Editing a nanobody against a DUF2750 domain-containing protein

The target was a DUF2750 domain-containing protein from Plesiomonas shigelloides: MSQLGNDLQANLALFAAETQQTGVVWGLCQDEVDWLSMESTQFEDGEVMPFWSNEADARVHCDEEWADFVPTPIPLNLFMNEWLLTLTEDGVLLGLNWNTDLEGDELEPEAVAKLFI

The starting binder was this nanobody, numbered sequentially like the target: QVQLAETGGGLVQPGGARTLSCAASESIAIFVPLGWYRQAPGKPRELVAEITSRGVTNYGDSLKGRFTISRDNAANTVNLQMNNLAPEDTALYYCNAEYRVYRGTVDYWGQGTQVTVSS

Co-folded model of the target and the binder:
């Protein structure tokens, strides 16, 4: 079901293209208020939050230990204007369109914003 | 930026009824909670009613069950039905929406709509 493969650069480019077309970013949320985040594998004491540009690509991860999480839409304008600012303030990284094996880069919010320029 | 627009205010006679409506520029489903507040001149702003995404309602103590909040998903509005209005209900009524971002919240406010109950 997921369109995300091993070409991580293509997956990242797809994030920008699809979210600009649909106006929606997908995160994983539990109990309507608890957004998924995890420990960074690239930075000591870092935190990273994953996001997808397509609901189905997010949903493939909603099983086993993440079974209680639900793909939850974020309007793109709120992603840009609220999420990126909040994550910058708190020093939290973003994972965009990680594939079915959760492979992908961890990006600073500033780098994410540049994808839309 | 979420924009909230209130309608339904105006002049009403004591004992009358009025429905306020708040339209949001984003789907109301993203907010936990949505609500109404009011502020009379020289008084602190107070909660009138709020409704969670699961439909749980909470009302201000001063209202004694006269007011009802509801969501209208088809119209993308949150509505406040006010019954048996009295002069003490005269106030500027504000729509409020809370949006969860990461581990915090962002509050959005409308500009308010005036309800005036004349004696």
């Amino acid at each position: 079901m997921s369109q995300l493969g091993n070409d991580l650069q293509a997956n990242l480019a797809l994030f920008a293209a699809e979210t600009q077309q649909t106006g929606v970013v997908w995160g994983l949320c539990q109990d309507e208020v608890d957004w998924l985040s995890m420990e960074s594998t690239q930075f000591e004491d870092g935190e990273v939050m994953p996001f997808w540009s397509n609901e189905a690509d997010a949903r493939v991860h909603c099983d086993e230990e993440w079974a209680d999480f639900v793909p939850t839409p974020i309007p793109l304008n709120l992603f840009m204007n609220e999420w990126l600012l909040t994550l910058t303030e708190d020093g939290v990284l973003l994972g965009l369109n990680w594939n079915t094996d959760l492979e992908g880069d961890e990006l600073e919010p500033e780098a994410v914003a540049k994808l839309f320029i | 930026q979420v924009q909230l627009a209130e309608t339904g205010g105006g002049l009403v006679q004591p004992g009358g009824a009025r429905t306020l409506s708040c339209a949001a520029s984003e789907s109301i489903a993203i907010f936990v909670p949505l609500g109404w507040y009011r502020q009379a001149p020289g008084k602190p702003r107070e909660l009138v009613a709020e409704i969670t995404s699961r439909g749980v309602t909470n009302y201000g103590d001063s209202l004694k069950g006269r007011f009802t909040i509801s969501r209208d998903n088809a119209a993308n509005t949150v509505n406040l039905q006010m019954n048996n209005l009295a002069p003490e209900d005269t106030a500027l009524y504000y729509c409020n929406a809370e949006y969860r971002v990461y581990r915090g919240t962002v509050d959005y406010w409308g500009q308010g709509t005036q309800v005036t109950v004349s004696s």

All structures and binding outcomes below were computed, not measured.

The first variant combined p.Arg100Gln and p.Tyr102Ala in the binder's CDR3 loop. Arg100 had touched target Val33 and Trp35, while Tyr102 had hydrogen-bonded to target Glu47 and rested against Met49, Thr86, Leu87, Asp90 and Val92. Against the starting design, the pair was predicted to lose heavily on binding. Gln100 shifted to target Glu32, Ala102 leaned on Trp83 and Thr86, and CDR1 left Pro75. Losing both sets of original contacts probably unsettled the pose.

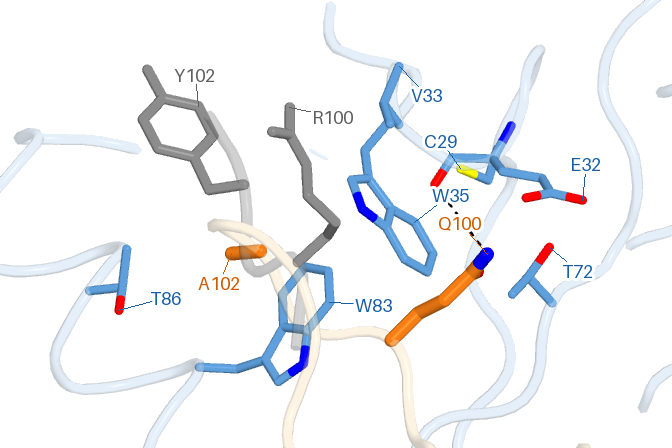
Edits p.Arg100Gln and p.Tyr102Ala near target Glu32, Val33, Trp83 and Thr86, with old side chains gray, new ones orange and target residues blue. The close-ups each come from a single predicted structure, whose polar contacts are dashed; the text follows the consensus of the predictions, so the two can differ.

Next, p.Tyr102Ala was paired with p.Gly104His, where glycine had made no lasting contact. The predicted outcome was a gain in binding. Ala102 only grazed the target, but His104 lay against its helical residues Thr86 and Asp90 and hydrogen-bonded to Asp90. A ring that can donate a hydrogen bond suits an acidic surface, and may have outweighed the lost tyrosine contacts. Both edits were kept, making this variant the current lead.

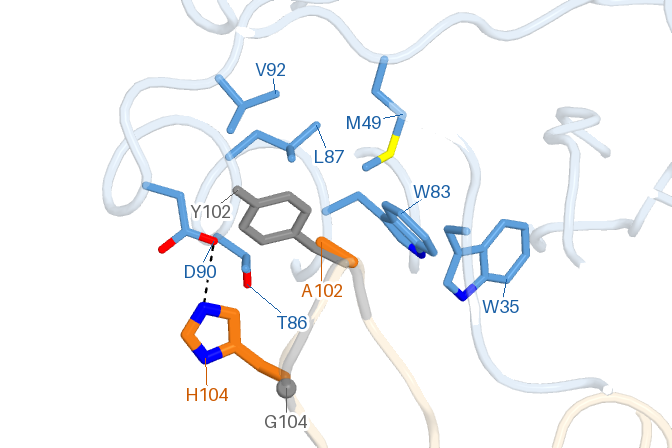
Edits p.Tyr102Ala and p.Gly104His near target Met49, Thr86 and Asp90.

The edits p.Val101Ile and p.His104Ser altered that histidine and a valine seated against target Glu82, Trp83 and Thr86. Introduced into the current lead, they compromised the predicted affinity. Ile101 kept the valine's partners, whereas Ser104 hardly reached Thr86 or Asp90, suggesting that serine was too short.

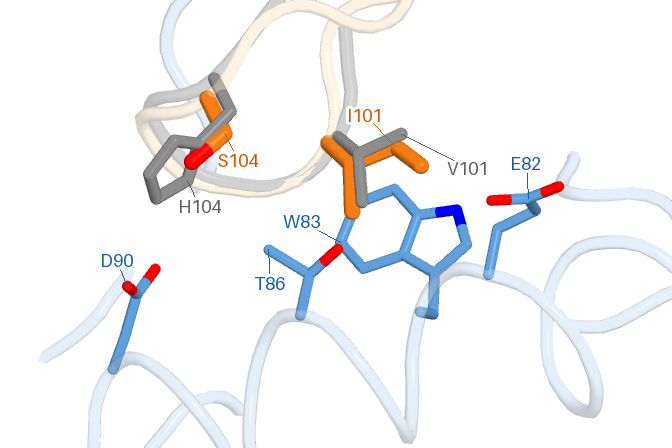
Edits p.Val101Ile and p.His104Ser near target Trp83, Thr86 and Asp90.

Another variant carried p.Glu26Trp and p.Ala102Ile. Glu26, in CDR1, had touched target Pro75 and hydrogen-bonded to Asn77, while Ala102 had brushed the hydrophobic patch around Met49, Trp83 and Leu87. Set against the current lead, its modelled binding was far inferior. The complex could not be placed reliably, so no contacts could explain the result.

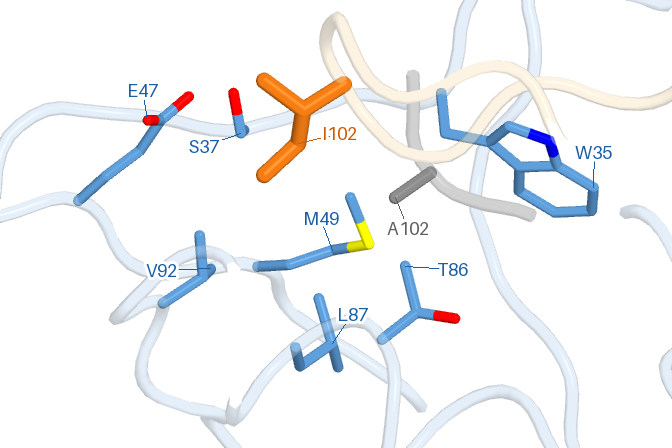
Edit p.Ala102Ile near target Trp35, Met49 and Leu87.

The pair p.Arg103Glu and p.His104Ile replaced an arginine that formed salt bridges with target Glu47 and Asp90, and the histidine bonded to Asp90. This variant was expected to lose badly to the current lead. Glu103 put a negative charge near both acids, and Ile104 touched only Thr86. Repulsion and the missing hydrogen bond probably both contributed.

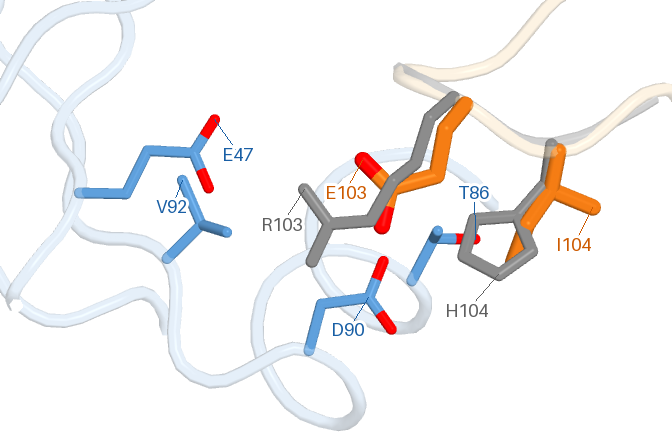
Edits p.Arg103Glu and p.His104Ile near target Glu47, Thr86 and Asp90.

With p.Val101Ile came p.Ala102Tyr, restoring the original residue where alanine skimmed target Met49 and Leu87. The computed outcome was no real change in binding. Ile101 retained target Glu82, Trp83 and Thr86, and Tyr102 regained its bond to Glu47. Tyrosine and alanine thus both seemed acceptable, hinting that His104 had supplied the earlier gain. The current lead was retained.

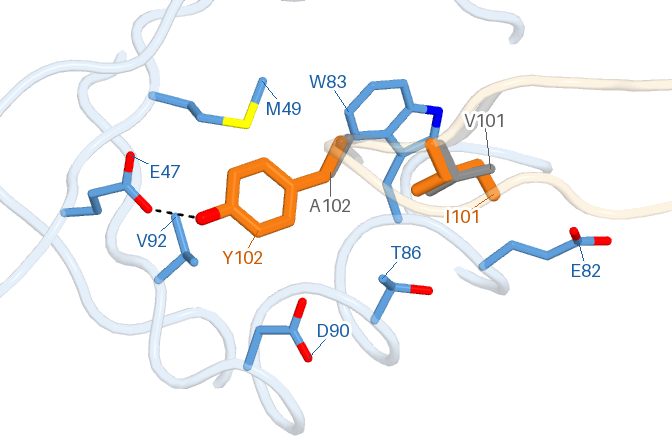
Edits p.Val101Ile and p.Ala102Tyr near target Glu47, Met49 and Trp83.

In p.Tyr99Val with p.Arg100Tyr, the outgoing CDR3 tyrosine had rested on target Leu78 and hydrogen-bonded to Trp83, and the arginine had bonded to the backbone of target Val33. The edits reduced the predicted affinity. Val99 still met Leu78 and Tyr100 still met Val33, but both hydrogen bonds disappeared, and either loss could have mattered.

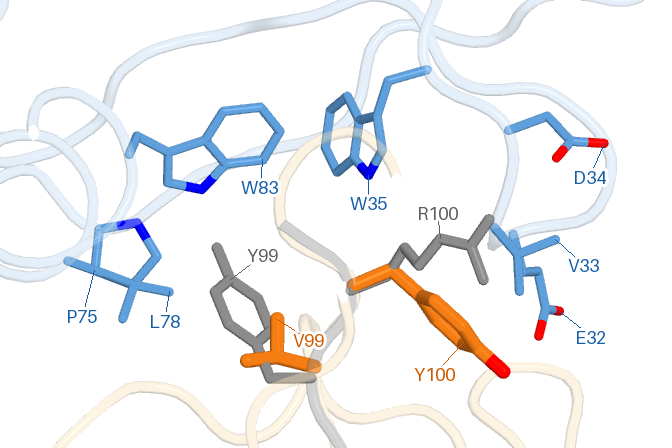
Edits p.Tyr99Val and p.Arg100Tyr near target Val33, Leu78 and Trp83.

The edit p.Tyr99Phe removed just the hydroxyl from the residue bonded to target Trp83, and was joined by p.Val101Ile alongside it. Compared with the current lead, modelled binding was much inferior. Phe99 stayed on Leu78 without the bond, Ile101 kept its partners, and binder Val2 and Ile30 lost their contacts. Since Ile101 had appeared in a tie, the missing hydroxyl was the likelier cause.

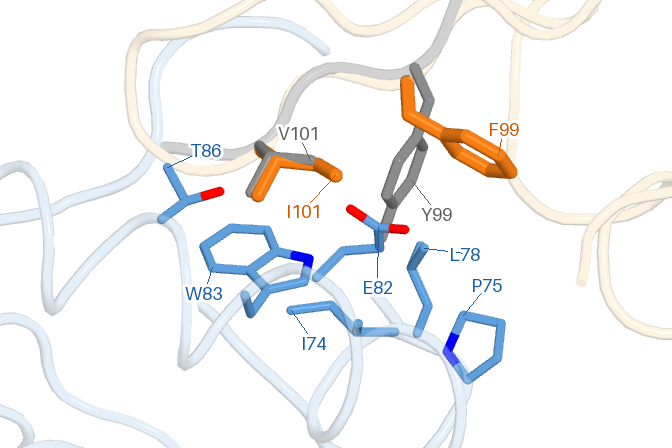
Edits p.Tyr99Phe and p.Val101Ile near target Leu78, Glu82 and Trp83.

Then p.Ala102Ile, at the lightly touched hydrophobic patch, was combined with p.Tyr108Arg, where the CDR3 tyrosine had hydrogen-bonded to target Glu82. The variant likely lost by a wide margin on predicted binding. Ile102 pressed against target Met49, Trp83, Thr86 and Leu87, and Arg108 formed a salt bridge with Glu82, yet binder Glu26 left Pro75 and Ser53 lost its bond to Glu32. The branched isoleucine, shared by two poor variants, may have displaced the binder.

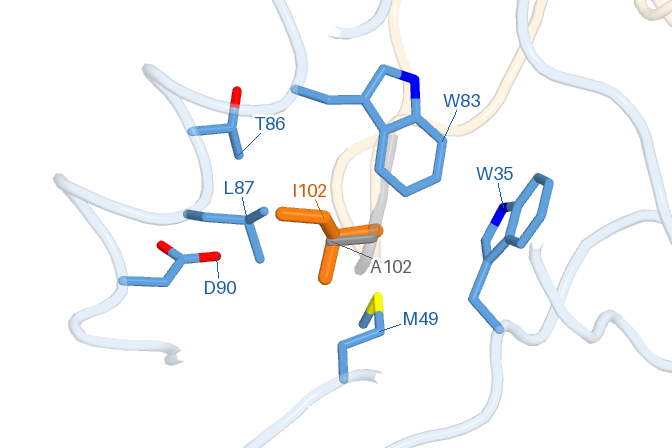
Edit p.Ala102Ile near target Met49, Trp83 and Leu87.

Outside CDR3, p.Ile30Phe changed a CDR1 residue resting on target Pro75, and p.Thr52Tyr changed a CDR2 residue with no stable contact. The predicted result was a loss of binding. Phe30 covered target Pro73 as well as Pro75, Tyr52 found no partner, and binder Arg54 left target Glu32. These contacts offered no clear explanation.

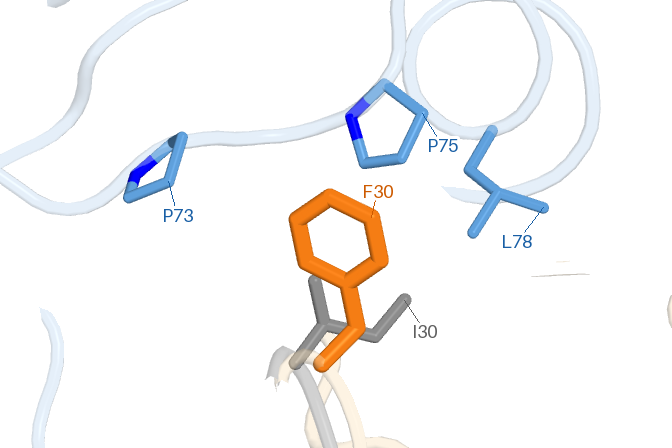
Edit p.Ile30Phe near target Pro73, Pro75 and Leu78.

The edits p.Ala102Trp and p.Tyr108His put a large ring where alanine had grazed the target and a smaller ring where tyrosine had bonded to Glu82. Together they lowered the computed affinity. Trp102 spread from target Ser37 to Val92 and bonded to Asp90, while His108 kept the Glu82 bond. However, binder Val2 left Leu78 and the CDR1 contacts rearranged, so the added bulk may have shifted the pose.

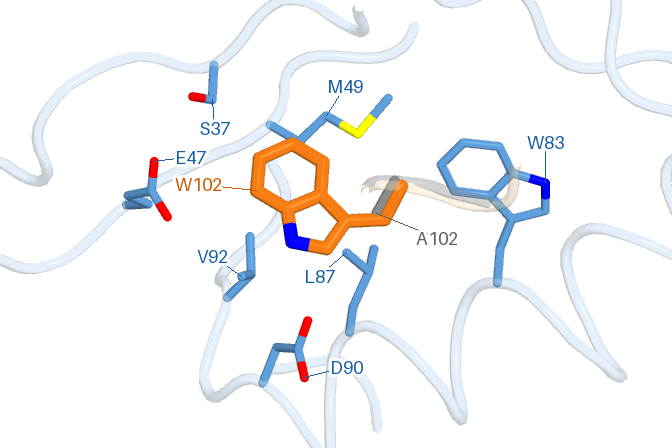
Edits p.Ala102Trp and p.Tyr108His, with the view on position 102 near target Glu47, Met49 and Asp90.

In CDR1, p.Ile30Arg replaced the isoleucine on target Pro75, and p.Val32Ile enlarged a valine that just reached target Glu32. This variant's predicted binding was inferior to that of the current lead. Neither new residue held a contact, and binder Phe31 and Ile28 took over at Pro75. A charged side chain was probably a poor partner for the nonpolar proline ring.

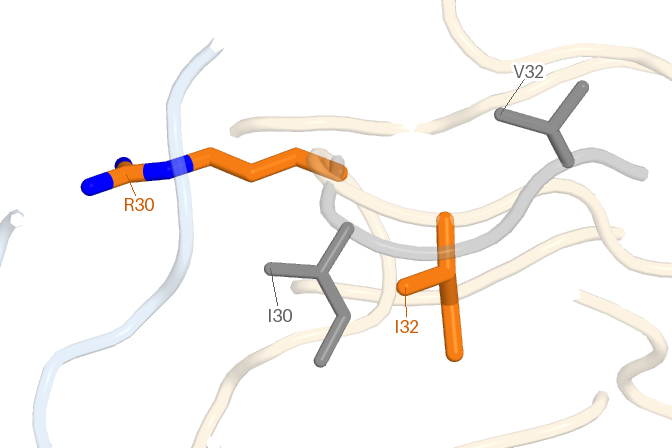
Edits p.Ile30Arg and p.Val32Ile, with the old binder overlaid on the new pose and no target residue near enough to draw.

The pair p.Arg100Glu and p.Val106Leu changed the arginine against target Val33 and a CDR3 valine that scarcely met Glu82. Against the current lead, a tie was predicted. Glu100 lost the hydrogen bond to Val33 but kept the packing there and a backbone bond to Trp35, while Leu106 reached Glu82. Positive charge at position 100 seemed dispensable, unless leucine masked a cost. Neither edit was kept.

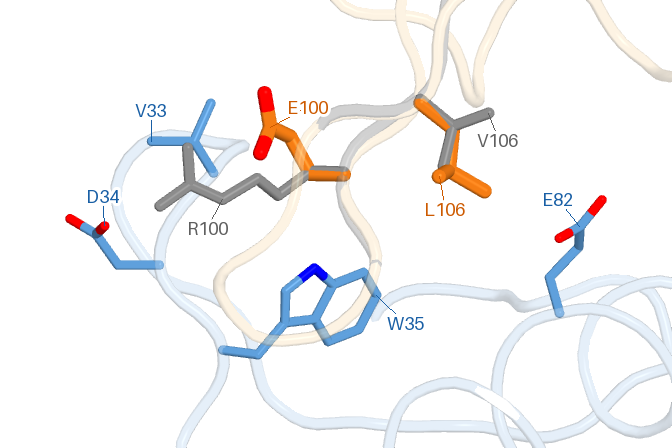
Edits p.Arg100Glu and p.Val106Leu near target Val33, Trp35 and Glu82.

The same valine near target Glu82 was changed by p.Val106Ile, together with p.Pro33Ile at a CDR1 position lacking any regular contact. The computed outcome was stronger binding. Ile106 settled against Glu82, while binder Ile33 stayed off the target. Closer packing may have helped, but leucine had reached Glu82 too, and replacing proline could have altered the CDR1 backbone. This variant became the current lead, carrying both edits forward.

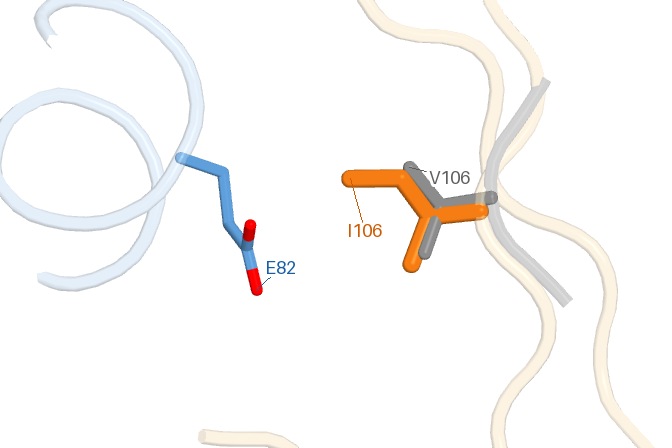
Edit p.Val106Ile beside target Glu82.

Next came p.Val101His and p.Arg103Pro, replacing the valine on target Glu82, Trp83 and Thr86 and the arginine paired with Glu47 and Asp90. They severely compromised the predicted affinity. His101 bonded to Thr86 but left Glu82, and Pro103 formed no salt bridges. Losing the charge pairing was a plausible cause, though proline may also have distorted the loop.

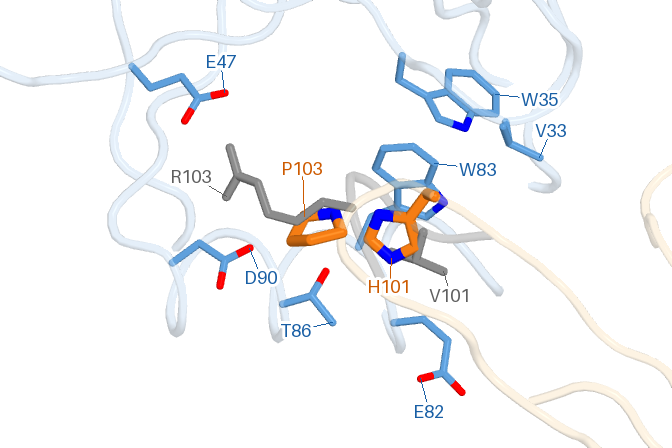
Edits p.Val101His and p.Arg103Pro near target Glu47, Thr86 and Asp90.

The edits p.Arg100Gly and p.Val101Ser shrank neighbours that had rested on target Val33 and Trp83, respectively. Beside the current lead, modelled binding was far weaker. Gly100 lost Val33, and Ser101 stayed on Trp83 and bonded to Thr86 but left Glu82. The loop probably became more flexible and buried less nonpolar surface.

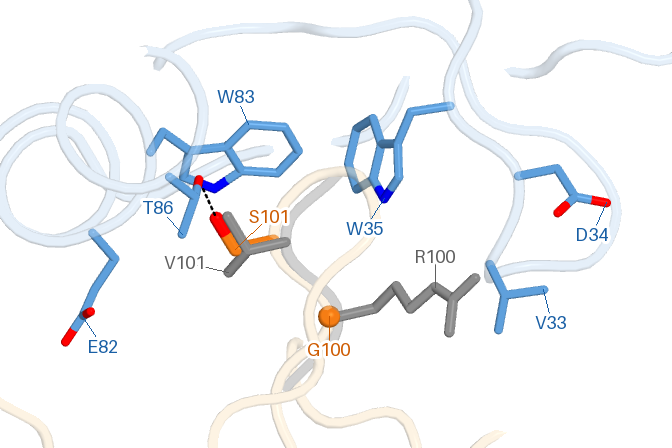
Edits p.Arg100Gly and p.Val101Ser near target Val33, Trp83 and Thr86.

The combination of p.Val101Ile and p.His104Ser was then applied to the current lead, where Val101 still met target Trp83 and His104 still bonded to Asp90. It was predicted to lose on binding. Ile101 again preserved its contacts and Ser104 fell short, supporting the inference that histidine mattered.

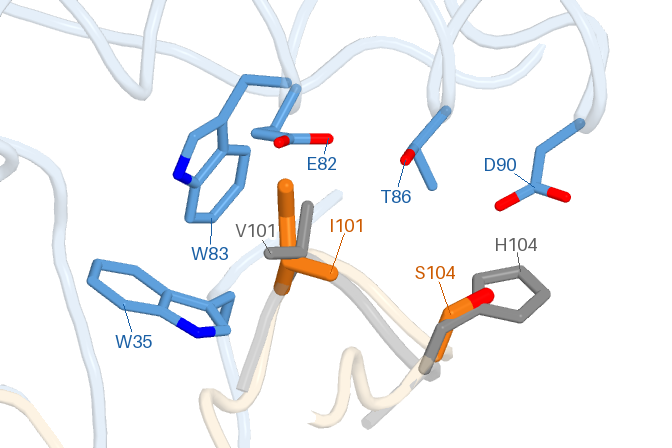
Edits p.Val101Ile and p.His104Ser near target Glu82, Thr86 and Asp90.

In p.Glu26Asp with p.Tyr99Leu, the glutamate had spanned target Pro75 and Asn77, and the tyrosine Leu78 and Trp83. The expected outcome was a loss of binding. Asp26 kept the Asn77 bond but left Pro75, while Leu99 made no bond to Trp83 and only grazed Leu78. Both replacements appeared to lack reach.

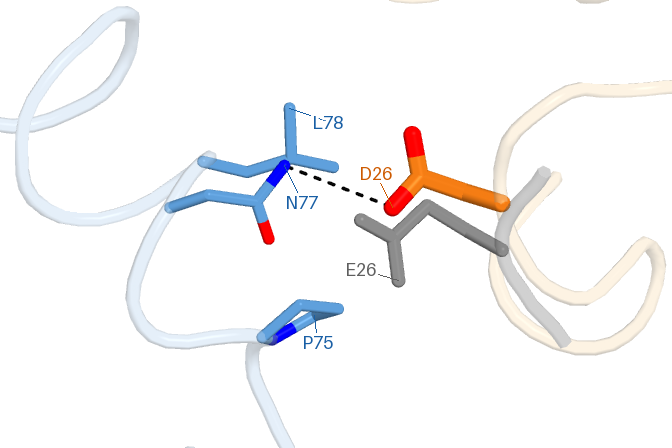
Edit p.Glu26Asp near target Pro75, Asn77 and Leu78.

The edits p.Val32Lys and p.Ile106His replaced a binder valine brushing target Glu32 and Val33 and the isoleucine against Glu82. Predicted affinity fell sharply. Lys32 lay against Val33 without forming a salt bridge, and His106 traded packing for a hydrogen bond to Glu82. The cost of stripping water from these polar groups may have exceeded what they gained.

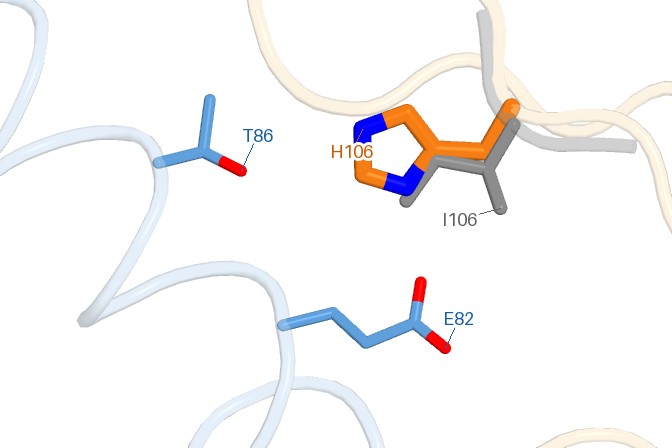
Edit p.Ile106His near target Glu82 and Thr86.

The best design overall carried p.Pro33Ile, p.Tyr102Ala, p.Gly104His and p.Val106Ile. It had a confidently modelled interface and was predicted to bind far better than the starting nanobody.

Its sequence was: QVQLAETGGGLVQPGGARTLSCAASESIAIFVILGWYRQAPGKPRELVAEITSRGVTNYGDSLKGRFTISRDNAANTVNLQMNNLAPEDTALYYCNAEYRVARHTIDYWGQGTQVTVSS

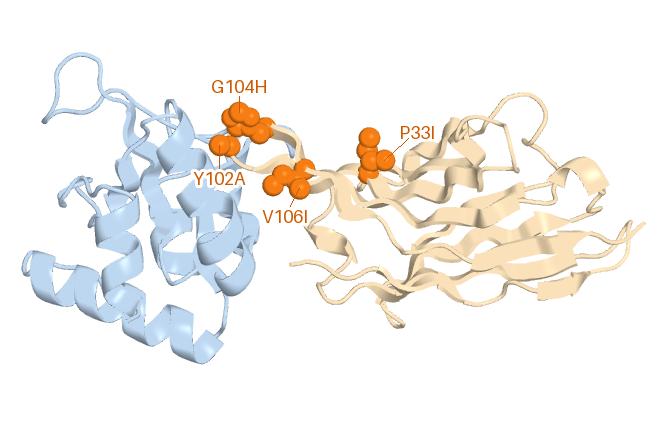
The final complex, with the target pale blue, the binder pale orange and the side chains that differ from the start as orange spheres.

For this target, the predictions favored a CDR3 that matched both acidic and nonpolar surfaces. Binder Arg103 supplied positive charge for target Glu47 and Asp90, and His104 offered a hydrogen-bonding ring for Thr86 and Asp90. Position 99 called for tyrosine, with its ring on target Leu78 and its hydroxyl at Trp83. Small branched hydrophobic residues suited position 101, against Trp83, and position 106, against Glu82. Position 102 accepted alanine or tyrosine, and position 100 arginine or apparently glutamate. Around this core, binder Glu26 and Ile30 held target Pro75, Ser53 and Arg54 held Glu32, and Tyr108 bonded to Glu82.

The predictions disfavored losing the charge at binder position 103, the hydroxyl at 99 or the histidine at 104, as well as polar residues at 101 or 106 and isoleucine or tryptophan at 102. Because edits always came in pairs, these preferences remained inferences. Extra local contacts were not enough on their own, and several variants that gained them lost others elsewhere.